Sequence variants of a minibinder designed against a bacterial DUF4336 domain-containing protein

The target was a bacterial DUF4336 domain-containing protein, with the sequence: MSLLQPFGDRIWICNGPRVRMMTIPFATRMTIIELEPGNLWVHSPLEPTSEVQKAVEALGNVKFIVAPNKIHSLGVRPWKAQYPSADVWVSPRFQERHPSIPIGHVIGIDDASQAWGSEIDTLCFGGSSFFDEVIFYHRRSGTLILTDLIQRHDPAEESWFWRFVKRTVGVLGSSGGTAKDLRSTFGDLDAARASVEALLRWDFDRVVIAHGMCITEDAHHTVEKAFDWALKTD

The starting binder was: GEGDYYFSLFEELYKLFLNNIDSFGSKSEGFKFFLKEFEKFGEIIEKDASEEEKEKLAEKFEKLAEKVYDKFDGNDDDDFEEEEQ

In silico complex, binder last:
């Protein structure tokens, strides 16, 4: 079985082990894009294993290591240690949470379009004083790349108790979206709405998320529904 | 029914949580402790309850959890006994 699962043209996902955050179990995932000429863009890296590293090295050279928000830091240090020439790009304020992790650039301060803009569009999702997530659009494959902004935990992989919890929080299965506790951190809803309106102008037909079932059908409508809390203004 | 018994036990654990959450050194410590206790209780239901009982319990627990979640959804706000921040 291939550890790197094709998700589209020049894009793969790698599912990782389930981990616990505040006792809550999360399925995990990293995303790999092959840029021209055979350089790899690695998003939200998992803790490395020799099997994953062999598969990645067979695919190309690790050029970029991307931490899309301050929560998804787990693999950054060990991947940088394994691939010391890789350029580490992180979300805004990532260093406040992780001052000891070596980084090269900060998205939103440094211009990511000079690094991968010929192939990947980049947007800092705004509106939260607590949470910064950088989102991406891979034009070649038509893939929107999110991390925690949408969660869709697989009901078949959850105990009865965790299905009940995740349904209540709004992150279970096909009805998943932005967790209610994360929504509450968005004090500037105009900025959140502007971010959603911007990403909806991308012509994606599939979505990678970090936790749960990626979206491969009716993607644009599904994403629009998941962000209804930001699109509505009262 | 047997589902009503499990729901009553869940309500008692919820009351224990509310009455004791402020006894922990931080809200996150209390939250983690009670999530582990709720998970252990859920494992008993998973093993012992029929699929029909699980569905009924899920509906009842969702309504109760929404009340708990609404109380803690105001992360910067206290309810009932403290002023908002």
């Amino acid at each position: 079985m291939s550890l790197l699962q094709p998700f589209g043209d020049r894009i793969w996902i790698c599912n990782g082990p389930r981990v616990r955050m505040m006792t809550i179990p999360f399925a995990t995932r990293m995303t790999i894009i092959e840029l021209e000429p055979g350089n790899l863009w690695v998003h939200s890296p998992l803790e490395p294993t020799s099997e994953v590293q062999k598969a990645v090295e067979a695919l190309g050279n690790v050029k970029f290591i991307v931490a899309p928000n301050k929560i998804h830091s787990l693999g950054v240090r060990p991947w940088k240690a394994q691939y010391p020439s890789a350029d580490v790009w992180v979300s805004p304020r990532f260093q406040e949470r992780h001052p000891s992790i070596p980084i090269g650039h900060v998205i939103g301060i440094d211009d990511a379009s000079q690094a991968w803009g010929s192939e990947i569009d980049t947007l800092c999702f705004g509106g939260s004083s607590f949470f910064d997530e950088v989102i991406f659009y891979h034009r070649r494959s038509g893939t929107l790349i999110l991390t925690d902004l949408i969660q869709r935990h697989d009901p078949a992989e959850e105990s009865w108790f965790w299905r009940f919890v995740k349904r209540t929080v709004g992150v279970l299965g096909s009805s998943g979206g932005t967790a209610k506790d994360l929504r509450s951190t968005f004090g500037d809803l105009d900025a959140a709405r502007a971010s959603v309106e911007a990403l909806l102008r991308w012509d994606f037909d599939r979505v990678v998320i970090a936790h749960g079932m990626c979206i491969t059908e009716d993607a644009h409508h599904t994403v629009e529904k998941a962000f209804d809390w930001a699109l509505k203004t009262d | 029914g047997e589902g009503d018994y499990y729901f009553s036990l869940f309500e008692e654990l919820y009351k224990l949580f509310l009455n004791n959450i402020d006894s922990f050194g931080s809200k996150s410590e209390g939250f983690k402790f009670f999530l582990k206790e709720f998970e252990k209780f859920g494992e008993i239901i998973e093993k012992d309850a029929s699929e029909e009982e699980k569905e009924k319990l899920a509906e009842k627990f969702e309504k109760l959890a929404e009340k708990v979640y609404d109380k803690f959804d105001g992360n910067d706000d206290d309810d009932f006994e403290e002023e908002e921040q």

All structures were computed, and the effect of each substitution was inferred from a prediction model's score for the interface rather than measured.

Variant 1 changed the binder's K to Y at position 27 and F to L at position 80, and was inferior by the score to the starting design, the initial reference. Neither original residue had a consistent target contact and the variant could not be placed reliably, so the decline went unexplained.

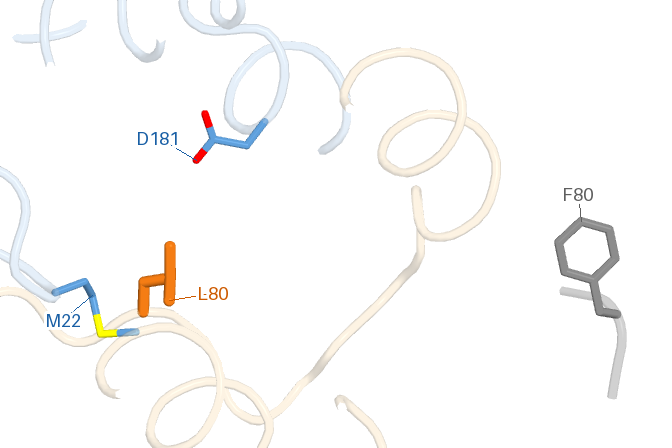
F to L at position 80 near target M22 and D181, overlaid on the earlier pose, with the old side chain gray, the new one orange and target residues blue. The close-ups each come from a single predicted structure, whose polar contacts are dashed; some don't hold up in repeat predictions, and the text doesn't count them.

Variant 2 combined K to R at position 36, F to L at 80 and Q to D at 85, and was comparable by the score. R36 kept the contact with target T23. In the C-terminal tail, L80 reached target M21 and I71, and D85 formed a salt bridge with target R20, without net benefit. The reference stayed.

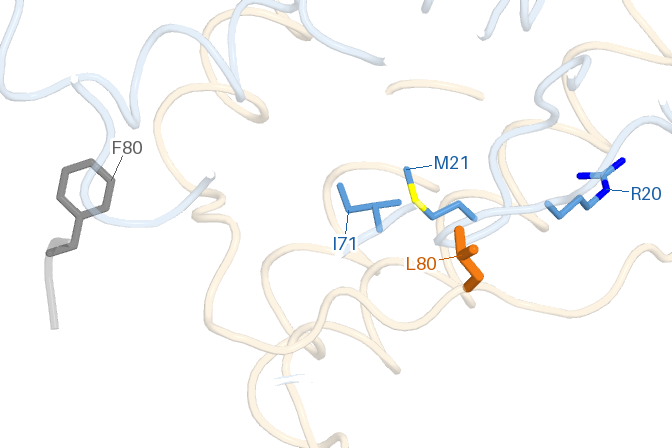
F to L at position 80 with target R20, M21 and I71, the old binder overlaid on the new pose.

Variant 3, L to E at position 35 and A to V at 58, was expected to be a much weaker binder and had no reliable pose. L35, in helix 2, had rested against target T23, I24 and W162, a largely nonpolar patch probably unsuited to a charge. Crowding by V58 near target F164 was also possible.

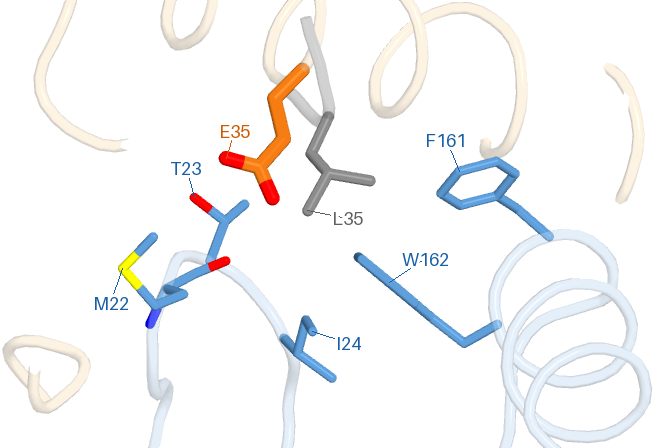
L to E at position 35 with target M22, T23, I24, F161 and W162, overlaid on the earlier pose.

Variant 4, Y to W at position 69 and E to I at 82, was superior by the score. Y69, in helix 3, had hydrogen-bonded to the backbone of target K180 and D181, whereas W69 lay against target V165 and V169. I82 gave a previously unengaged tail position contacts with target V19 and L74. Either substitution may have helped by burying nonpolar surface, and both entered the reference.

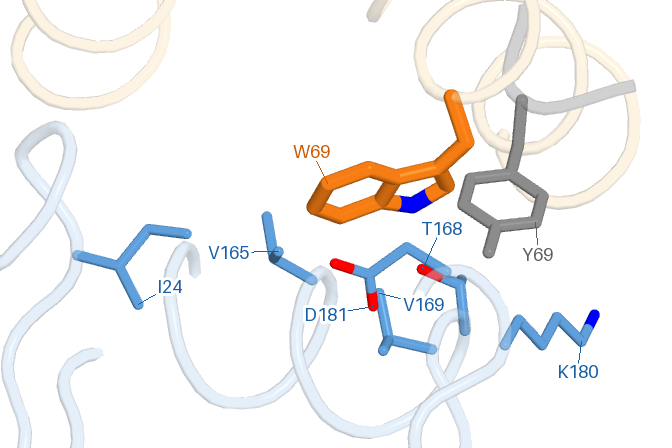
Y to W at position 69 with target I24, V165, T168, V169, K180 and D181.

Variant 5 introduced L to F at position 35, F to L at 61 and D to I at 76, and was expected to be a stronger binder. F35 kept target T23, I24 and W162 but lost F161, while L61 kept target F164 but lost W160. Unlike the aspartate, I76 engaged target F130 and T185. That added hydrophobic contact plausibly helped, although no substitution was isolated. All three were carried forward.

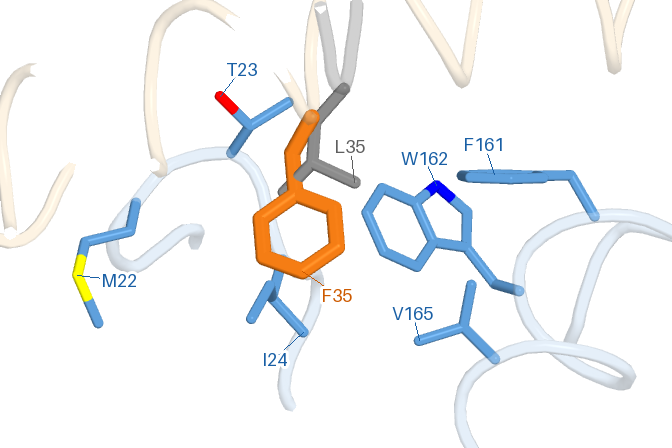
L to F at position 35 with target M22, T23, I24, F161, W162 and V165.

Variant 6, F to M at position 38 and E to S at 81, was far inferior by the score. M38 still met target F161, and position 81 remained peripheral. Binder K32 and F35 lost contacts with target T23, but the local changes did not explain so large a decline.

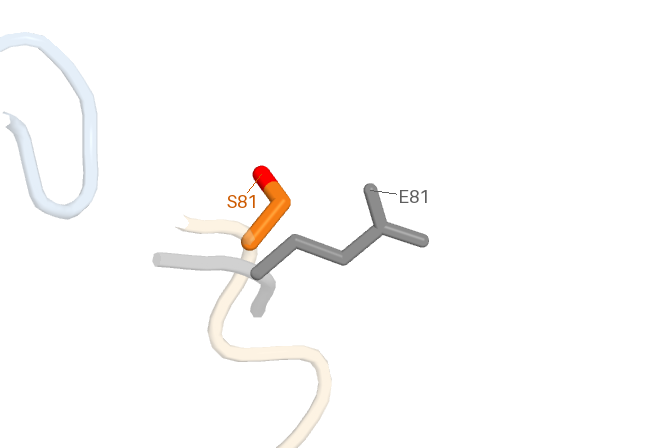
E to S at position 81, with no target residue close enough to draw.

Variant 7, K to Y at position 27 and Q to D at 85, was expected to be a stronger binder and became the reference. Position 27 stayed off the interface. Q85 had lain against target R18 and R20; D85 formed salt bridges with both and a backbone hydrogen bond with R18. Charge complementarity was the likely explanation, though it may have depended on the surrounding tail, since variant 2 had carried D85 without gain.

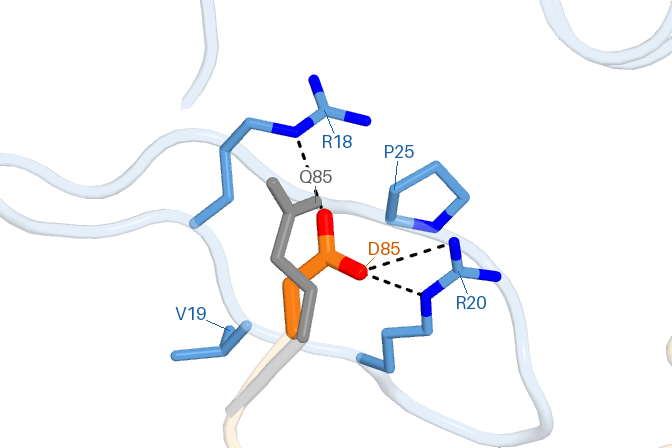
Q to D at position 85 with target R18, V19, R20 and P25.

Variant 8, F to G at position 38 and D to F at 78, was expected to be a much weaker binder. Glycine gave up most of the contact with target F161. D78 had formed salt bridges with target K70 and R97, which an uncharged ring cannot do, and F78 lay instead against target M22 and D181. Either loss could have contributed.

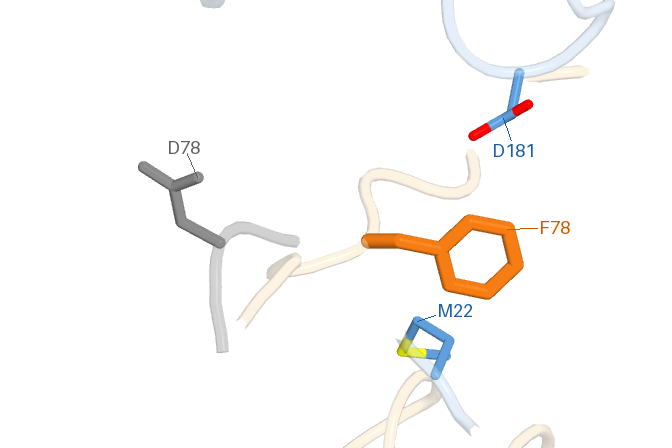
D to F at position 78 with target M22 and D181, the old binder overlaid on the new pose.

Variant 9 paired L to Y at position 57 with D to F at 78, and was far inferior by the score. L57 had sat against target W160, which the bulkier tyrosine only grazed. F78 again exchanged two salt bridges for contact with target M22.

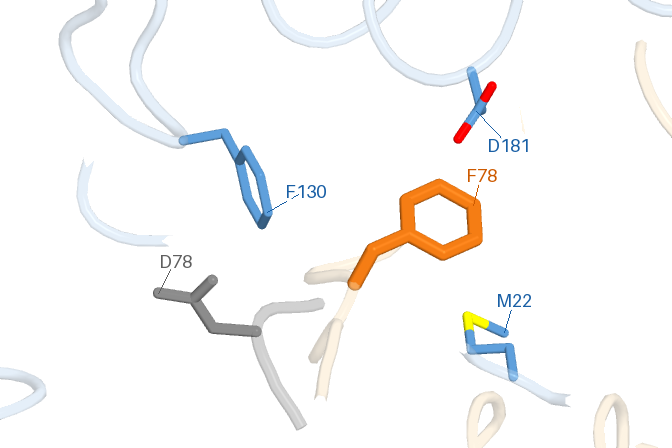
D to F at position 78 with target M22, F130 and D181, the old binder overlaid on the new pose.

Variant 10 made E to K at position 59, D to F at 78 and F to L at 80, and was expected to be a weaker binder. Position 59 was away from the interface. L80 retained target M21, I71 and F130, but positions 78 and 80 both released target R97, probably loosening the tail.

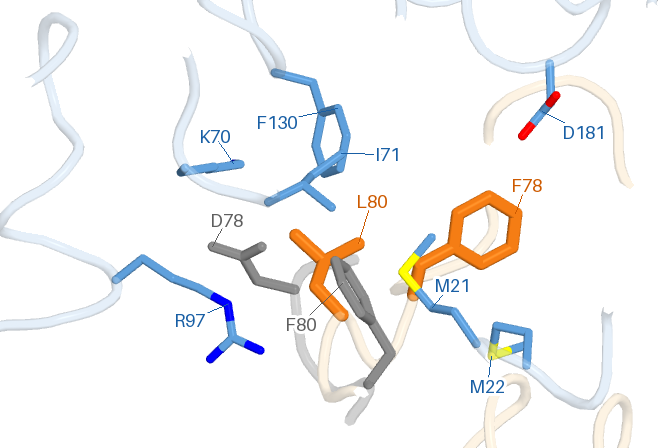
D to F at position 78 and F to L at 80 with target M21, M22, K70, I71, R97, F130 and D181.

Variant 11, with only D to F at position 78 and F to L at 80, was inferior by the score. The same links to target K70 and R97 disappeared, showing that the tail substitutions sufficed for a decline without K59.

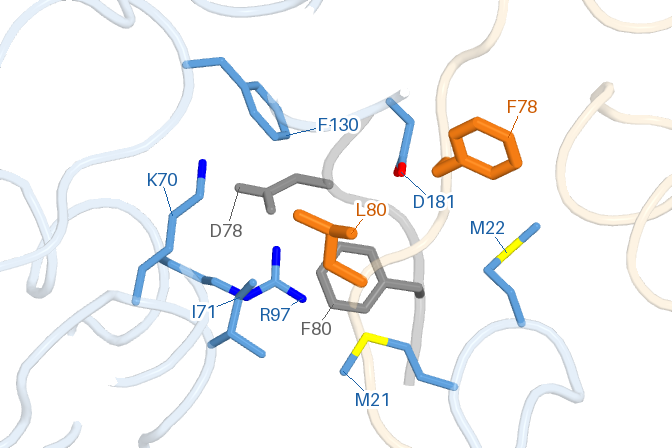
D to F at position 78 and F to L at 80 with target M21, M22, K70, I71, R97, F130 and D181.

Variant 12, L to K at position 16 and E to N at 81, was expected to be a much weaker binder. Neither position had substantial target contacts, leaving the cause unclear. Lysine may have disturbed the packing of helix 1, or the tail's negative charge may have mattered, as variant 6 had also lost E81.

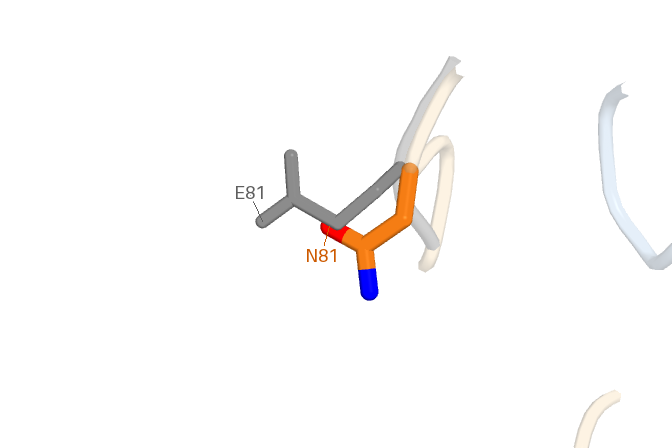
E to N at position 81, with no target residue close enough to draw.

Variant 13, E to R at position 39 and E to A at 46, was far inferior by the score. R39 remained against target F161 and W162 but lost the hydrogen bond to W162 and the salt bridge to target R20, which it would tend to repel. A46 could not replace the glutamate's hydrogen bond to the target W160 backbone.

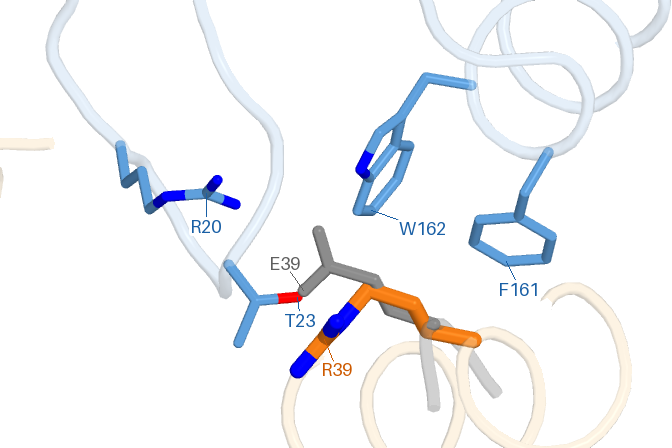
E to R at position 39 with target R20, T23, F161 and W162.

Variant 14, F to G at position 38 and E to K at 62, was essentially level by the score, and the reference was retained. G38 largely vacated target F161, and position 62 only brushed target F164. Unless K62 compensated, the F38 ring was dispensable, which pointed to position 78 in variant 8.

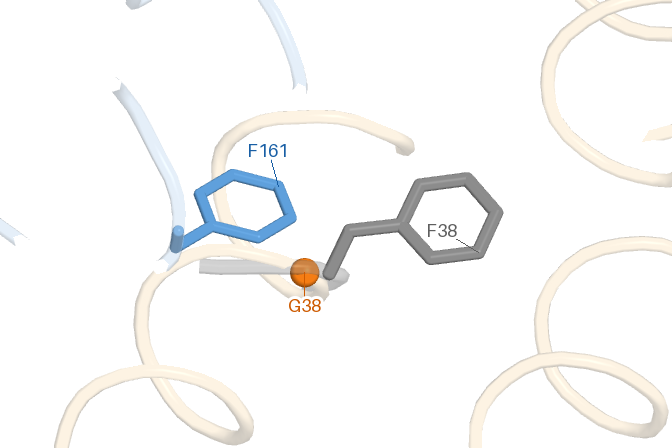
F to G at position 38 with target F161.

Variant 15, F to Y at position 10 and F to V at 35, was expected to be a much weaker binder. Valine, probably too short, kept target W162 but lost T23 and I24. Position 10 stayed marginal to the interface, though its new hydroxyl may have affected the binder's core.

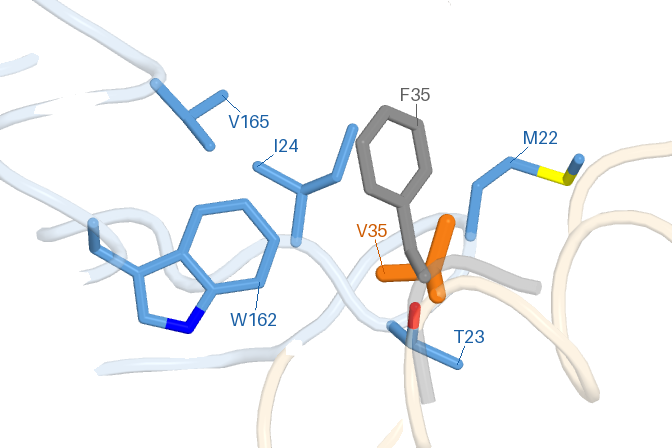
F to V at position 35 with target M22, T23, I24, W162 and V165.

Variant 16, F to N at position 10 and I to L at 82, was far inferior by the score. N10 lost a faint contact with target F161, and L82 kept target M21 but lost V19. These small differences hardly explained the result, and a polar residue may instead have destabilized the helical bundle.

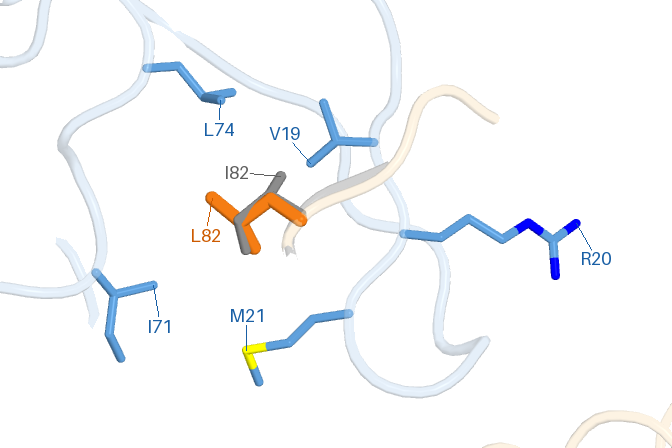
I to L at position 82 with target V19, R20, M21, I71 and L74.

Variant 17 combined G to A at position 3, E to K at 62 and D to F at 78, and was expected to be a weaker binder. Positions 3 and 62 had little or no target contact, so the lost salt bridges to target K70 and R97 were again the likeliest cause.

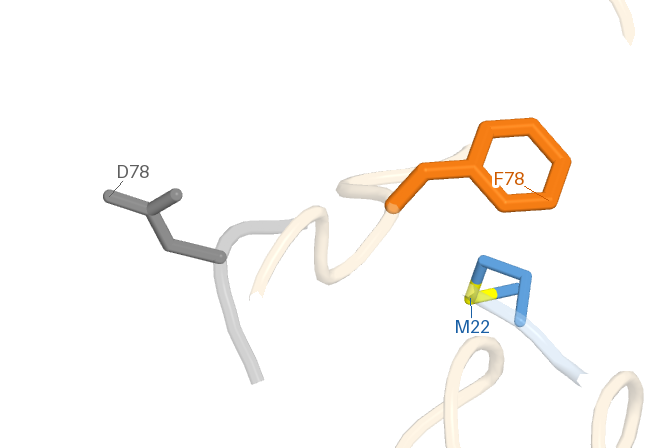
D to F at position 78 with target M22, the old binder overlaid on the new pose.

Variant 18, G to L at position 42 and I to R at 76, was far inferior by the score and could not be positioned with confidence. Leucine may have crowded target W160 and F161, which G42 had skirted, while arginine put a charge where I76 had met target F130 and D181.

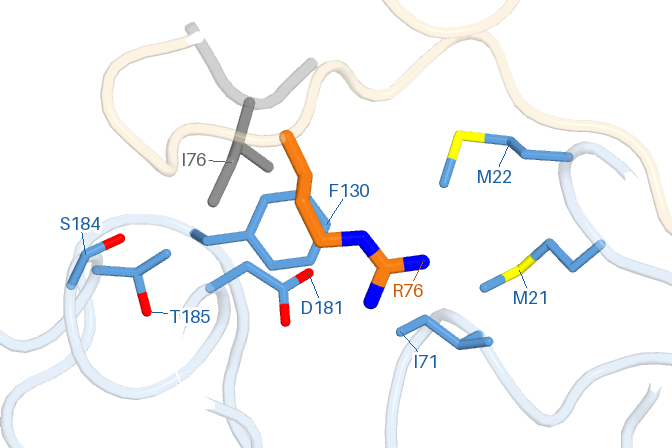
I to R at position 76 with target M21, M22, I71, F130, D181, S184 and T185.

The best design was variant 7, which included the substitutions of variants 4 and 5 and was expected to be a much stronger binder than the start. Its sequence was: GEGDYYFSLFEELYKLFLNNIDSFGSYSEGFKFFFKEFEKFGEIIEKDASEEEKEKLAEKLEKLAEKVWDKFDGNIDDDFEIEED

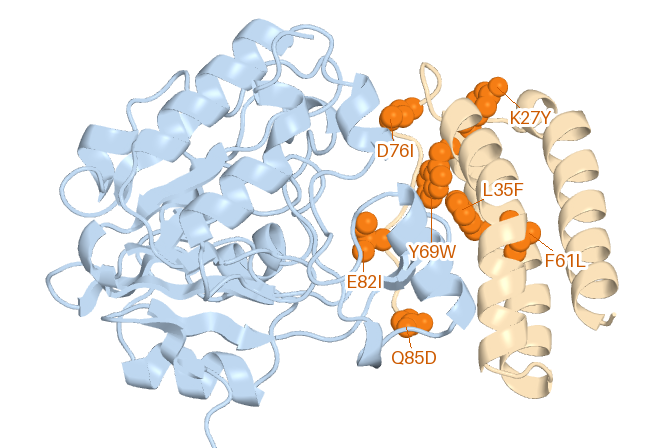
The final complex, with the target pale blue, the binder pale orange and side chains differing from the start as orange spheres.

Overall, the predictions favored hydrophobic binder residues against the target's W160 to V169 helix and the neighboring T23 and I24: a large side chain at 35, leucine at 57 and 61, and tryptophan at 69. In the tail, they favored I76, F80 and I82 against target F130, I71, M21 and V19. Acidic residues were preferred opposite the target's basic ones, with E39 at R20, D78 at K70 and R97, and D85 at R18 and R20. Although substitutions were never tested singly, the predictions argued against removing the charges at 39, 78 or 81, placing a small or charged residue at 35, enlarging position 42, or adding polarity at 10, 16 or 76.